# Substitutions in an antibody Fv against Cu-Zn superoxide dismutase

The starting design is an antibody Fv whose heavy chain (HC) and light chain (LC) sit against a surface of Cu-Zn superoxide dismutase rich in charged residues. All structures and binding effects described here are computed, and none comes from an experiment.

Target sequence: MAIVAIGVLCGASAAQADLTVPIAQATEHGPGKALGQITISESEYGLVFTPDIKGLKPGLHGFHVHEKPSCDPAEKDGKMTPAGGAGPHLDPDGAGKHGAPWGDGHLGDLPALYVAEDGTATHPVLAPRLNKLSQVEGHALMLHEGGDNYSDHPMKLGGGGGRFACGVVKQP

Starting design: VH: QVQLVQSGAEVKKPGASVKVSCKAFGYTFTMQFIHWVRQAPGQGLEWVGWIYPKAGITNYAQKFQGRVTMTRDTSISTAYMELSRLRSDDTAVYYCARLSPYYDDPSGLAYWGQGTMVTVSS VL: DIQMTQSPSSVSASVGDRVTIACRASQSISRYLNWYQQRPGKAPQLLIYAASKLQSGVPSRFSGSGSGTDFTLTINSLQPEDFATYYCQQNWDKGRTFGGGTKLEIK

In silico complex, binder last:
């Protein structure tokens, strides 16, 4: 690897390729319009999620890793739910609550993504409790219609509401 | 206010079919999954399948694949479960049921019909 | 298929006792576990959803706990009306598998 110029001693360590996750609209009928992609990279301080997506409502949107690698609709709360097949927020330690990305809630609770006035999201966020790409492989990324206050109060799951956009993080 | 009202008891011979109805009241029928659960006399609860009425999409327990058909008539807010090639061990009370409308938590079956006894005897 | 195993199959207890019923899933189901009470001749009634949340109208002497594969229903200070059969149910996948049930008999 050319990047491994440092690398005779630590060269293999730089070989982990970033993950590129295609993002599509989540609909009751299945994945819809392609919206772009999110790139996931490792850093000293955690995984960095760099969006390159468009066609979103301006403002902050809840952003989470979900447990299952599916963006198909499924039953949730008795209703057909867009991207319901992704299941809950990733929670391997059984925290059982929503929280800040640095807190004691679901491991999959990420910093909200900012969407600019022109409907694009390009500003990266860092998840300090995720530090290996293998922790997100075989799961799904989810953007929600509403924001995220990093709490289960006053609304559960930060108040993000419906599932708007979804992408499967492929296994290697 | 949510209420599920089922059709009356049925007596059938082996090899026949039975069709149980479940009429929904007090909510938007097309927007809520209907589950079917049965219970043989003295036995536990057994999930049969579900239907999503808006699209007519179904999912059946593997045990019932090929013998069960779930349908609906949205004009009268009614779901149906039909079980074919009946055997004596299909004798059971058949329930329709629906989830609670809890937003953030995975919810359970909070609304149940009264049950329909289906007896299969030679 | 996700298999749900309940234990014990039956239990006898006295009014005022604390009773614990176990449910084990064949794979992790997070907190997607419901508990139902069924009195003789009646349809099941939802007691606990999301492993630990009380359904509206359920007495506080009922509680649920657990996550992953191992779950517990606890009845504190058993009352005569608690004589019933109790079922767990997973709702993690598209299927809705029930446990085999636990019959609670009051001495």
């Amino acid at each position: 690897m050319a990047i491994v110029a440092i690398g005779v001693l630590c060269g293999a360590s730089a070989a982990q390729a970033d993950l590129t996750v295609p993002i599509a609209q989540a609909t009751e009928h299945g994945p819809g319009k392609a919206l772009g992609q999110i790139t996931i990279s490792e850093s000293e301080y955690g995984l960095v999620f760099t969006p390159d997506i468009k066609g979103l409502k301006p403002g902050l949107h809840g952003f989470h890793v979900h447990e299952k690698p599916s963006c198909d609709p499924a039953e949730k709360d008795g209703k057909m739910t867009p991207a319901g097949g992704a299941g809950p927020h990733l929670d391997p330690d059984g925290a059982g609550k929503h929280g800040a990305p640095w807190g004691d809630g679901h491991l999959g609770d990420l910093p909200a993504l900012y969407v600019a006035e022109d409907g694009t999201a390009t500003h990266p966020v860092l998840a300090p409790r995720l530090n290996k790409l293998s922790q997100v492989e075989g799961h799904a990324l989810m953007l929600h219609e509403g924001g995220d206050n990093y709490s289960d109060h006053p609304m559960k799951l930060g108040g993000g509401g419906g599932r708007f956009a979804c992408g499967v993080v492929k296994q290697p | 206010q949510v209420q599920l009202v089922q059709s009356g008891a049925e007596v059938k011979k082996p090899g026949a079919s039975v069709k149980v109805s479940c009429k929904a009241f007090g909510y938007t029928f097309t927007m809520q999954f209907i589950h079917w659960v049965r219970q043989a006399p003295g036995q536990g609860l057994e999930w049969v399948g579900w239907i999503y009425p808006k699209a007519g999409i179904t999912n059946y327990a593997q045990k019932f694949q090929g013998r069960v058909t779930m349908t609906r008539d949205t004009s009268i807010s009614t779901a149906y479960m039909e079980l074919s090639r009946l055997r004596s061990d299909d004798t059971a009370v058949y329930y329709c049921a629906r989830l609670s409308p809890y937003y953030d938590d995975p919810s359970g079956l909070a609304y149940w019909g009264q049950g329909t006894m289906v007896t299969v005897s030679s | 298929d996700i298999q749900m195993t309940q234990s014990p199959s039956s239990v006898s207890a006295s009014v005022g006792d604390r009773v614990t019923i176990a449910c084990r899933a064949s794979q992790s189901i997070s907190r997607y576990l419901n508990w139902y009470q069924q009195r003789p001749g009646k349809a099941p009634q939802l007691l606990i959803y999301a492993a630990s949340k009380l359904q509206s109208g359920v007495p506080s002497r009922f509680s649920g706990s657990g996550s992953g594969t191992d779950f517990t229903l606890t009845i504190n200070s058993l009352q005569p009306e608690d004589f019933a059969t109790y079922y767990c149910q997973q709702n993690w996948d598209k299927g809705r598998t029930f446990g085999g049930g636990t019959k609670l008999e009051i001495k």

Residues are numbered sequentially along each chain, not by an antibody scheme. Binder residues carry HC or LC, and unprefixed residues belong to the target.

The interface centres on target residues E75 to M80, where a short loop joins two strands. E75 forms a hydrogen bond with HC H35 and a salt bridge with LC R96, while HC Q32, HC F33 and HC L99 rest against the same segment. HC Y52 and HC K54 reach E28, and LC W92 lies against E67 and K68. Each design is compared with the parent sequence, meaning the best one up to that point.

## HC F33H

HC F33, in CDR-H1, lies against E75, K79 and M80 and shares a backbone hydrogen bond with G78. With histidine here, the design ranks lower and is set aside. No reliable pose emerges, but the smaller, more polar ring may be less suited to methionine and the hydrocarbon stems of the charged residues.

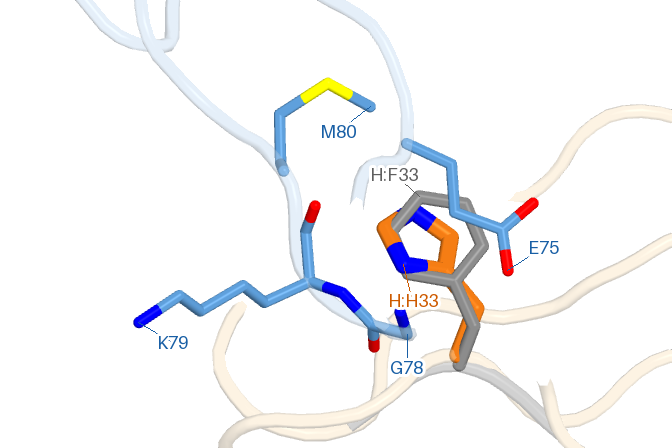
HC F33H, with the old side chain in gray, the new one in orange and target residues E75, G78, K79 and M80 in blue. In every panel, a dashed line is a polar contact in that particular model; the discussion ignores those that don't recur across predictions.

## HC D104H

Histidine replaces a CDR-H3 aspartate that touches L157. Predicted binding is greatly improved, and this design becomes the parent sequence. HC H104 settles against G96, K97 and H106 and hydrogen-bonds to H106 and D152. Unlike aspartate, histidine can donate a hydrogen bond to an acidic partner, which probably contributes. Elsewhere, HC P101 meets D77 and LC R31 gains a salt bridge to E67, although HC D105 comes near the similarly charged D91.

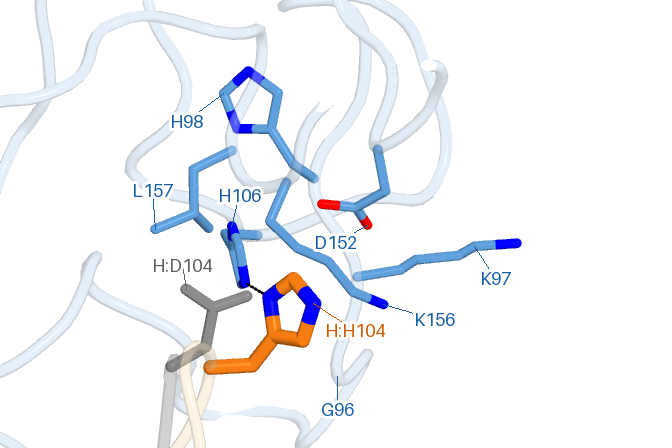
HC D104H near target G96, K97, H106, D152 and L157, with the old binder overlaid on the new pose.

## HC Y52F/LC R31D

This pair removes the hydroxyl of HC Y52, which contacts M80, and reverses the charge of LC R31, the partner of E67. The design scores far below the parent sequence and is dropped. It cannot be placed with confidence. Repulsion between the new aspartate and E67 is plausible, but the effects of the substitutions cannot be separated.

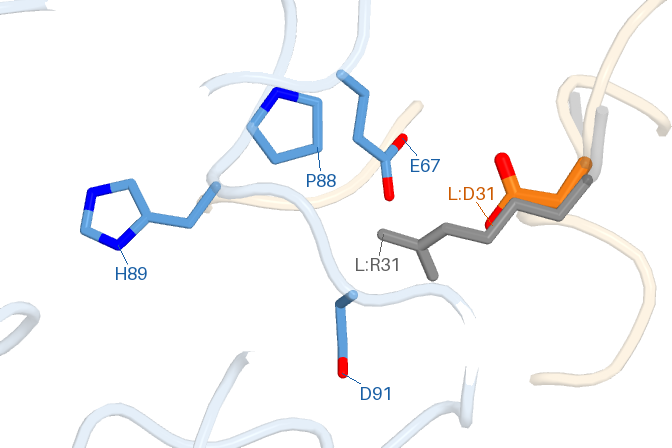
LC R31D overlaid on the earlier pose, with target E67, P88, H89 and D91.

## HC P101R

Arginine replaces HC P101, which rests against D77. The result is a much poorer predicted binder, so proline stays. There is no dependable pose to inspect. Arginine might have paired with D77, but proline's compactness or its restraint on the CDR-H3 backbone may matter more.

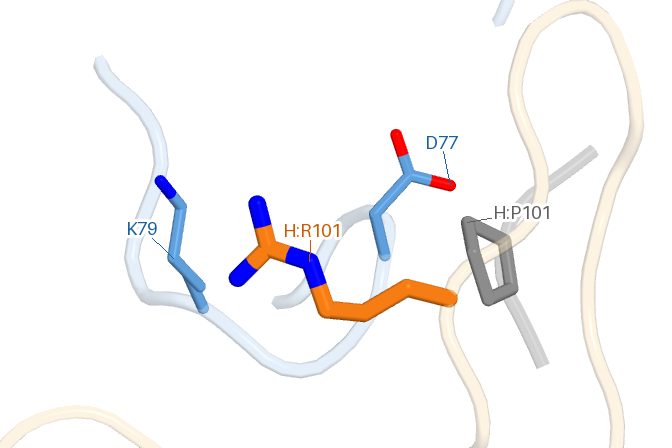
HC P101R beside target D77 and K79.

## HC H35Y/H104V

Tyrosine replaces HC H35, which hydrogen-bonds to E75, and valine replaces HC H104, which bonds to H106 and D152. Predicted binding is sharply reduced, and both histidines are retained. The pose is uncertain. Tyrosine may crowd E75, and the valine side chain cannot form hydrogen bonds, so either could be responsible.

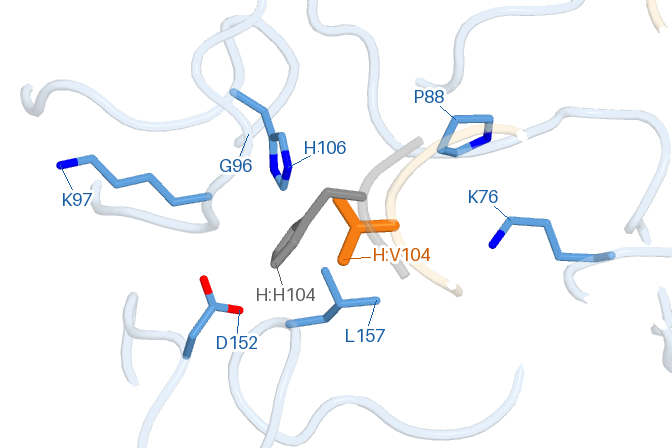
HC H104V overlaid on the earlier pose, near target G96, K97, H106 and D152.

## HC P101K/S107K

Lysines replace HC P101, which contacts D77, and HC S107, which only grazes it. This design ranks far lower, and neither substitution is kept. No trustworthy pose is obtained. As with arginine at HC 101, positive charge near D77 apparently cannot make up for the proline, though the second lysine may carry its own cost.

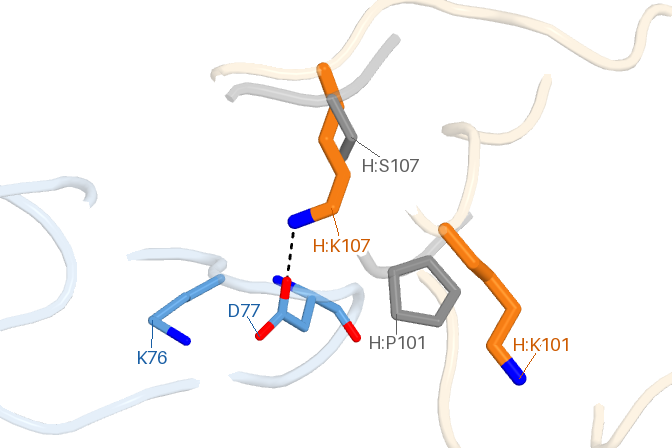
HC P101K/S107K with target K76 and D77.

## LC Y32G

LC Y32, in CDR-L1, hydrogen-bonds to E67 and lies along K68. Glycine in its place scores far below the parent sequence, which is retained. The position loses all stable contact with the target. LC R31 trades its salt bridge with E67 for one with D91, and LC S30 bonds to E67, but these changes seem a poor replacement for the tyrosine's ring and hydroxyl.

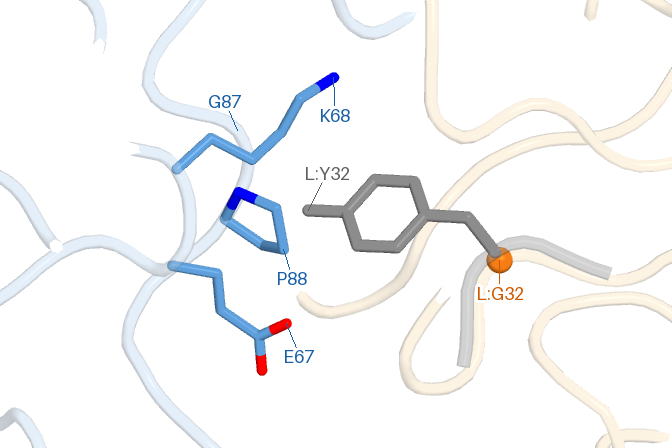
LC Y32G with target E67, K68, G87 and P88.

## HC Y102S

Serine replaces HC Y102, which hydrogen-bonds to D77 through its backbone. The design ranks higher and becomes the parent sequence. Serine keeps the backbone bond and adds a side-chain bond to D77, probably because its short reach puts the hydroxyl beside the aspartate. HC Q32 also gains contact with K79, and HC H35 with E75.

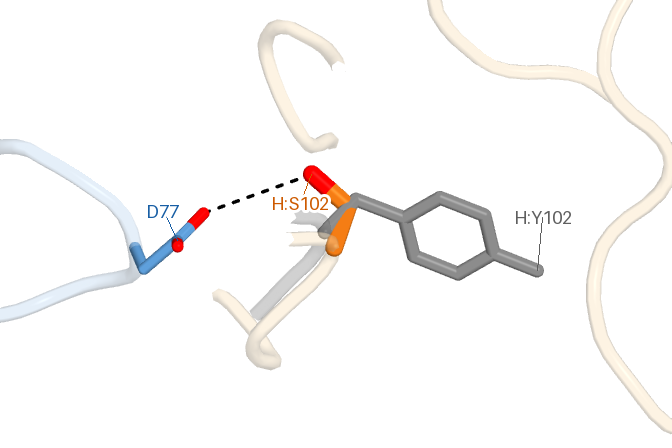
HC Y102S beside target D77.

## LC Y32R

Arginine takes the place of the tyrosine that bonds to E67 and contacts K68. Predicted binding is greatly reduced, so tyrosine stays. The arginine forms a salt bridge with E67 but brings its charge close to K68, which may offset the benefit. Losses in CDR-H3 may add to the cost: the HC P101 contact and HC S102 side-chain bond with D77, and the HC Y103 backbone bond to K76.

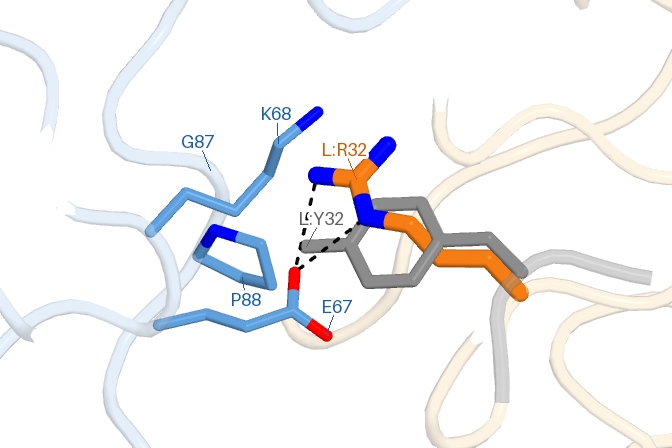
LC Y32R with target E67, K68, G87 and P88.

## HC S107Y

HC S107, in marginal contact with D77, becomes tyrosine. The design is a poorer predicted binder and is not kept. The ring finds no lasting partner, while contacts disappear between HC H35 and E75, HC L99 and D77, and HC P106 and P88. The added bulk may disturb how CDR-H3 sits.

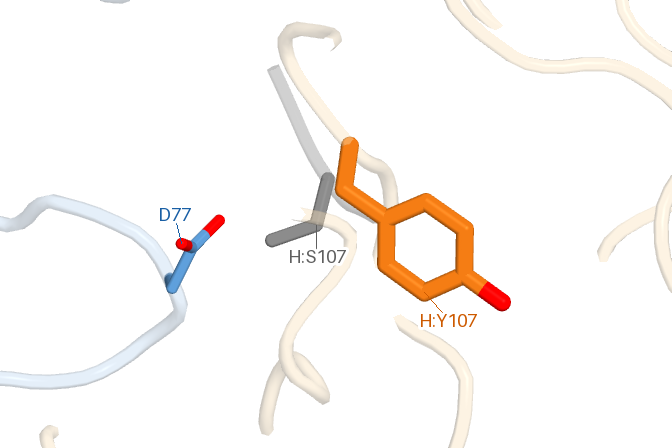
HC S107Y beside target D77.

## HC F33L

Leucine replaces the phenylalanine lying against E75, K79 and M80. Predicted binding is essentially unchanged, and the parent sequence keeps phenylalanine. Leucine preserves those contacts and the backbone bond to G78, although HC H35 no longer presses against E75. A sizeable hydrophobic side chain thus appears sufficient, whether aromatic or not.

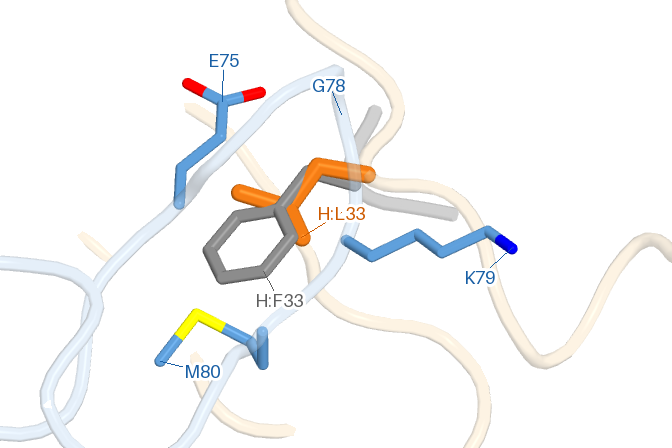
HC F33L with target E75, G78, K79 and M80.

## HC F33A

Alanine cuts the same side chain, which spans E75, K79 and M80, back to a methyl group. This design ranks far lower and is discarded. Alanine keeps the E75 contact and G78 bond but reaches neither K79 nor M80, and HC S102 loses its bonds to D77. HC W50, HC Y52 and HC I57 gain contacts along the segment, apparently without making up for the missing hydrophobic bulk.

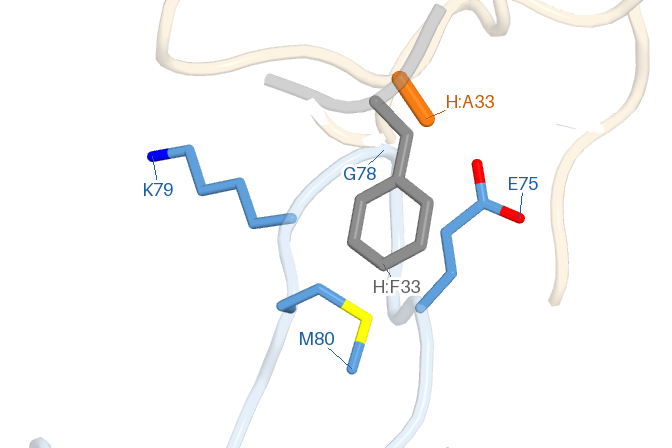
HC F33A with target E75, G78, K79 and M80.

## HC M31D/Q32Y

Aspartate replaces HC M31, which only brushes G78, K79 and M80, and tyrosine replaces HC Q32, which rests on G78 and K79. The pair scores above the parent sequence and is carried forward. The contacts stay the same and do not explain the gain. Aspartate may complement the charge of K79, or tyrosine may offer a broader surface, but neither can be credited alone.

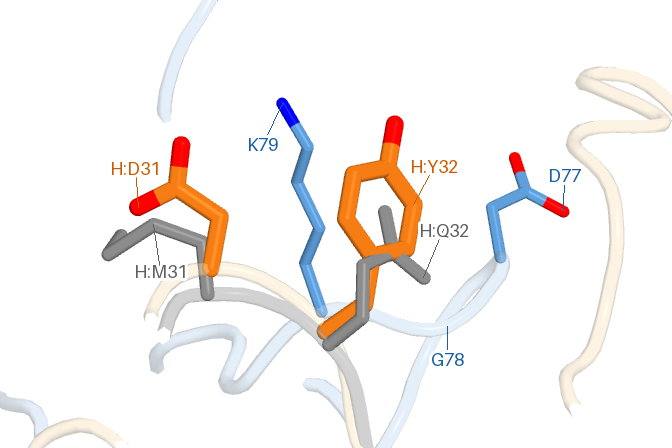
HC M31D/Q32Y with target D77, G78 and K79.

## HC H104I/D105Y

Isoleucine replaces HC H104, the hydrogen-bond partner of H106 and D152, while tyrosine replaces HC D105, which lies near the acidic D91. Predicted binding is reduced, and the parent sequence stands. Isoleucine touches L157 instead, tyrosine contacts G96 and bonds to its backbone, and LC R31 loses its salt bridge as LC S30 bonds to E67. The lost polar interactions may outweigh any relief of repulsion.

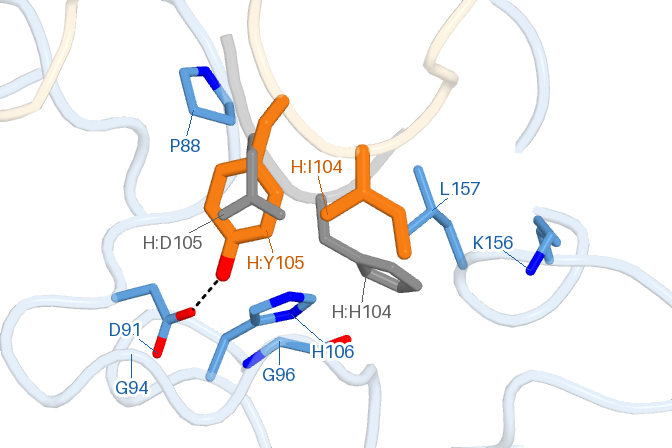
HC H104I/D105Y near target D91, G96, H106 and L157.

## HC Y32W

Tryptophan replaces HC Y32, which lies against G78 and K79. The design ranks lower, so tyrosine remains. The larger ring contacts D77 and G78 and leaves K79, while HC H35, HC L99 and HC P101 lose close contacts with E75, G78 and D77, respectively. Tryptophan may be too bulky to share this loop with its neighbours.

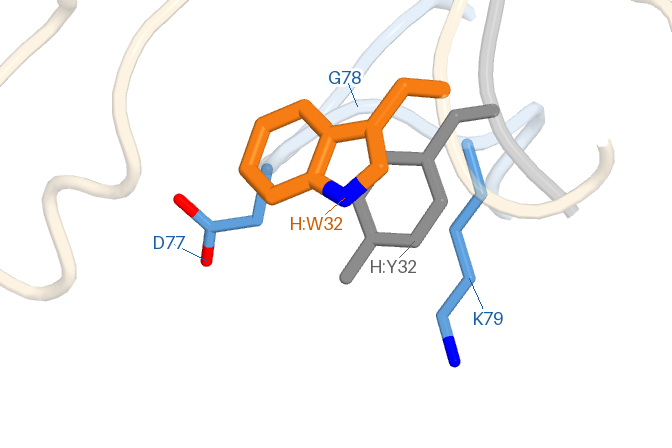
HC Y32W with target D77, G78 and K79.

## LC R31Y

LC R31, which forms a salt bridge with E67, becomes tyrosine. This gives a poorer predicted binder, and arginine is retained. The tyrosine only skims E67 and P88. LC S30 and LC Y32 gain contacts with E67, but these seem not to compensate for the lost charge pairing.

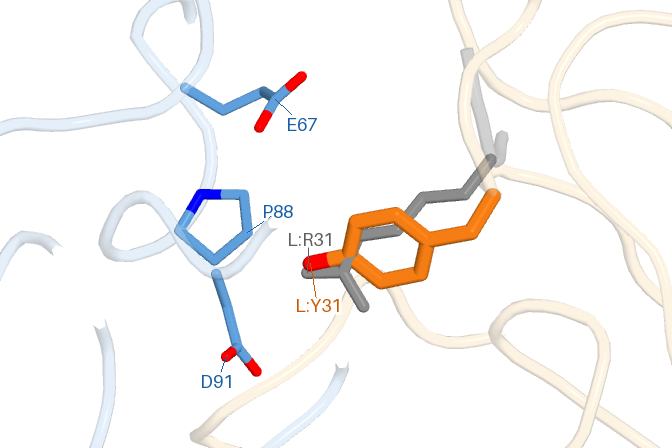
LC R31Y with target E67, P88 and D91.

## HC F33K/P101Y

Lysine replaces HC F33, which contacts E75, K79 and M80, and tyrosine replaces HC P101 beside D77. The design scores far below the parent sequence and is not adopted. Its placement is unreliable. A positive charge near K79 and the loss of proline are both plausible causes, consistent with the other substitutions at these positions.

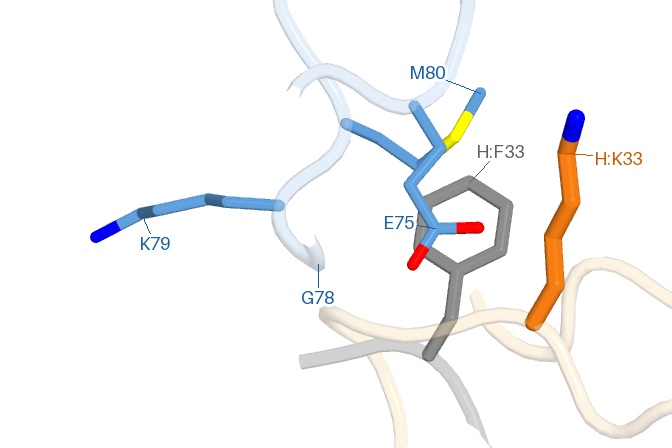
HC F33K with target E75, G78, K79 and M80.

## HC M31D/Q32Y/Y102S/D104H

The best design overall carries these substitutions with an unchanged light chain. It ranks far higher than the starting design, and its interface is predicted with confidence.

Final design: VH: QVQLVQSGAEVKKPGASVKVSCKAFGYTFTDYFIHWVRQAPGQGLEWVGWIYPKAGITNYAQKFQGRVTMTRDTSISTAYMELSRLRSDDTAVYYCARLSPSYHDPSGLAYWGQGTMVTVSS VL: DIQMTQSPSSVSASVGDRVTIACRASQSISRYLNWYQQRPGKAPQLLIYAASKLQSGVPSRFSGSGSGTDFTLTINSLQPEDFATYYCQQNWDKGRTFGGGTKLEIK

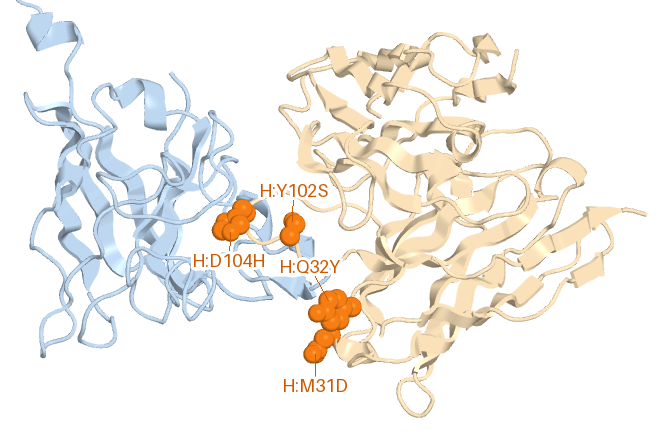
The whole final complex, with the target in pale blue, the binder in pale orange and side chains that differ from the start as orange spheres.

## What the predictions favor against this target

Around target E75 to M80, the predictions favor a close fit. HC 33 calls for a sizeable hydrophobic residue, with phenylalanine and leucine both ranking above histidine or alanine. Beside D77, the preferred residues are compact: proline at HC 101, a hydrogen-bonding serine at HC 102 and serine at HC 107. HC D31 and HC Y32 are favored as a pair. HC H35 and LC R96 supply polar partners for E75, though neither is varied alone.

On the flanks, the predictions favor histidine at HC 104 to bond with H106 and D152, arginine at LC 31 to pair with E67, and tyrosine at LC 32 to engage both E67 and K68.

They disfavor tryptophan at HC 32, added bulk at HC 107, and stripping the side chain from HC 33 or LC 32. They also caution against adding positive charge simply because an acid is nearby: arginine at HC 101 or LC 32 greatly reduces predicted binding, in the latter case despite a new salt bridge.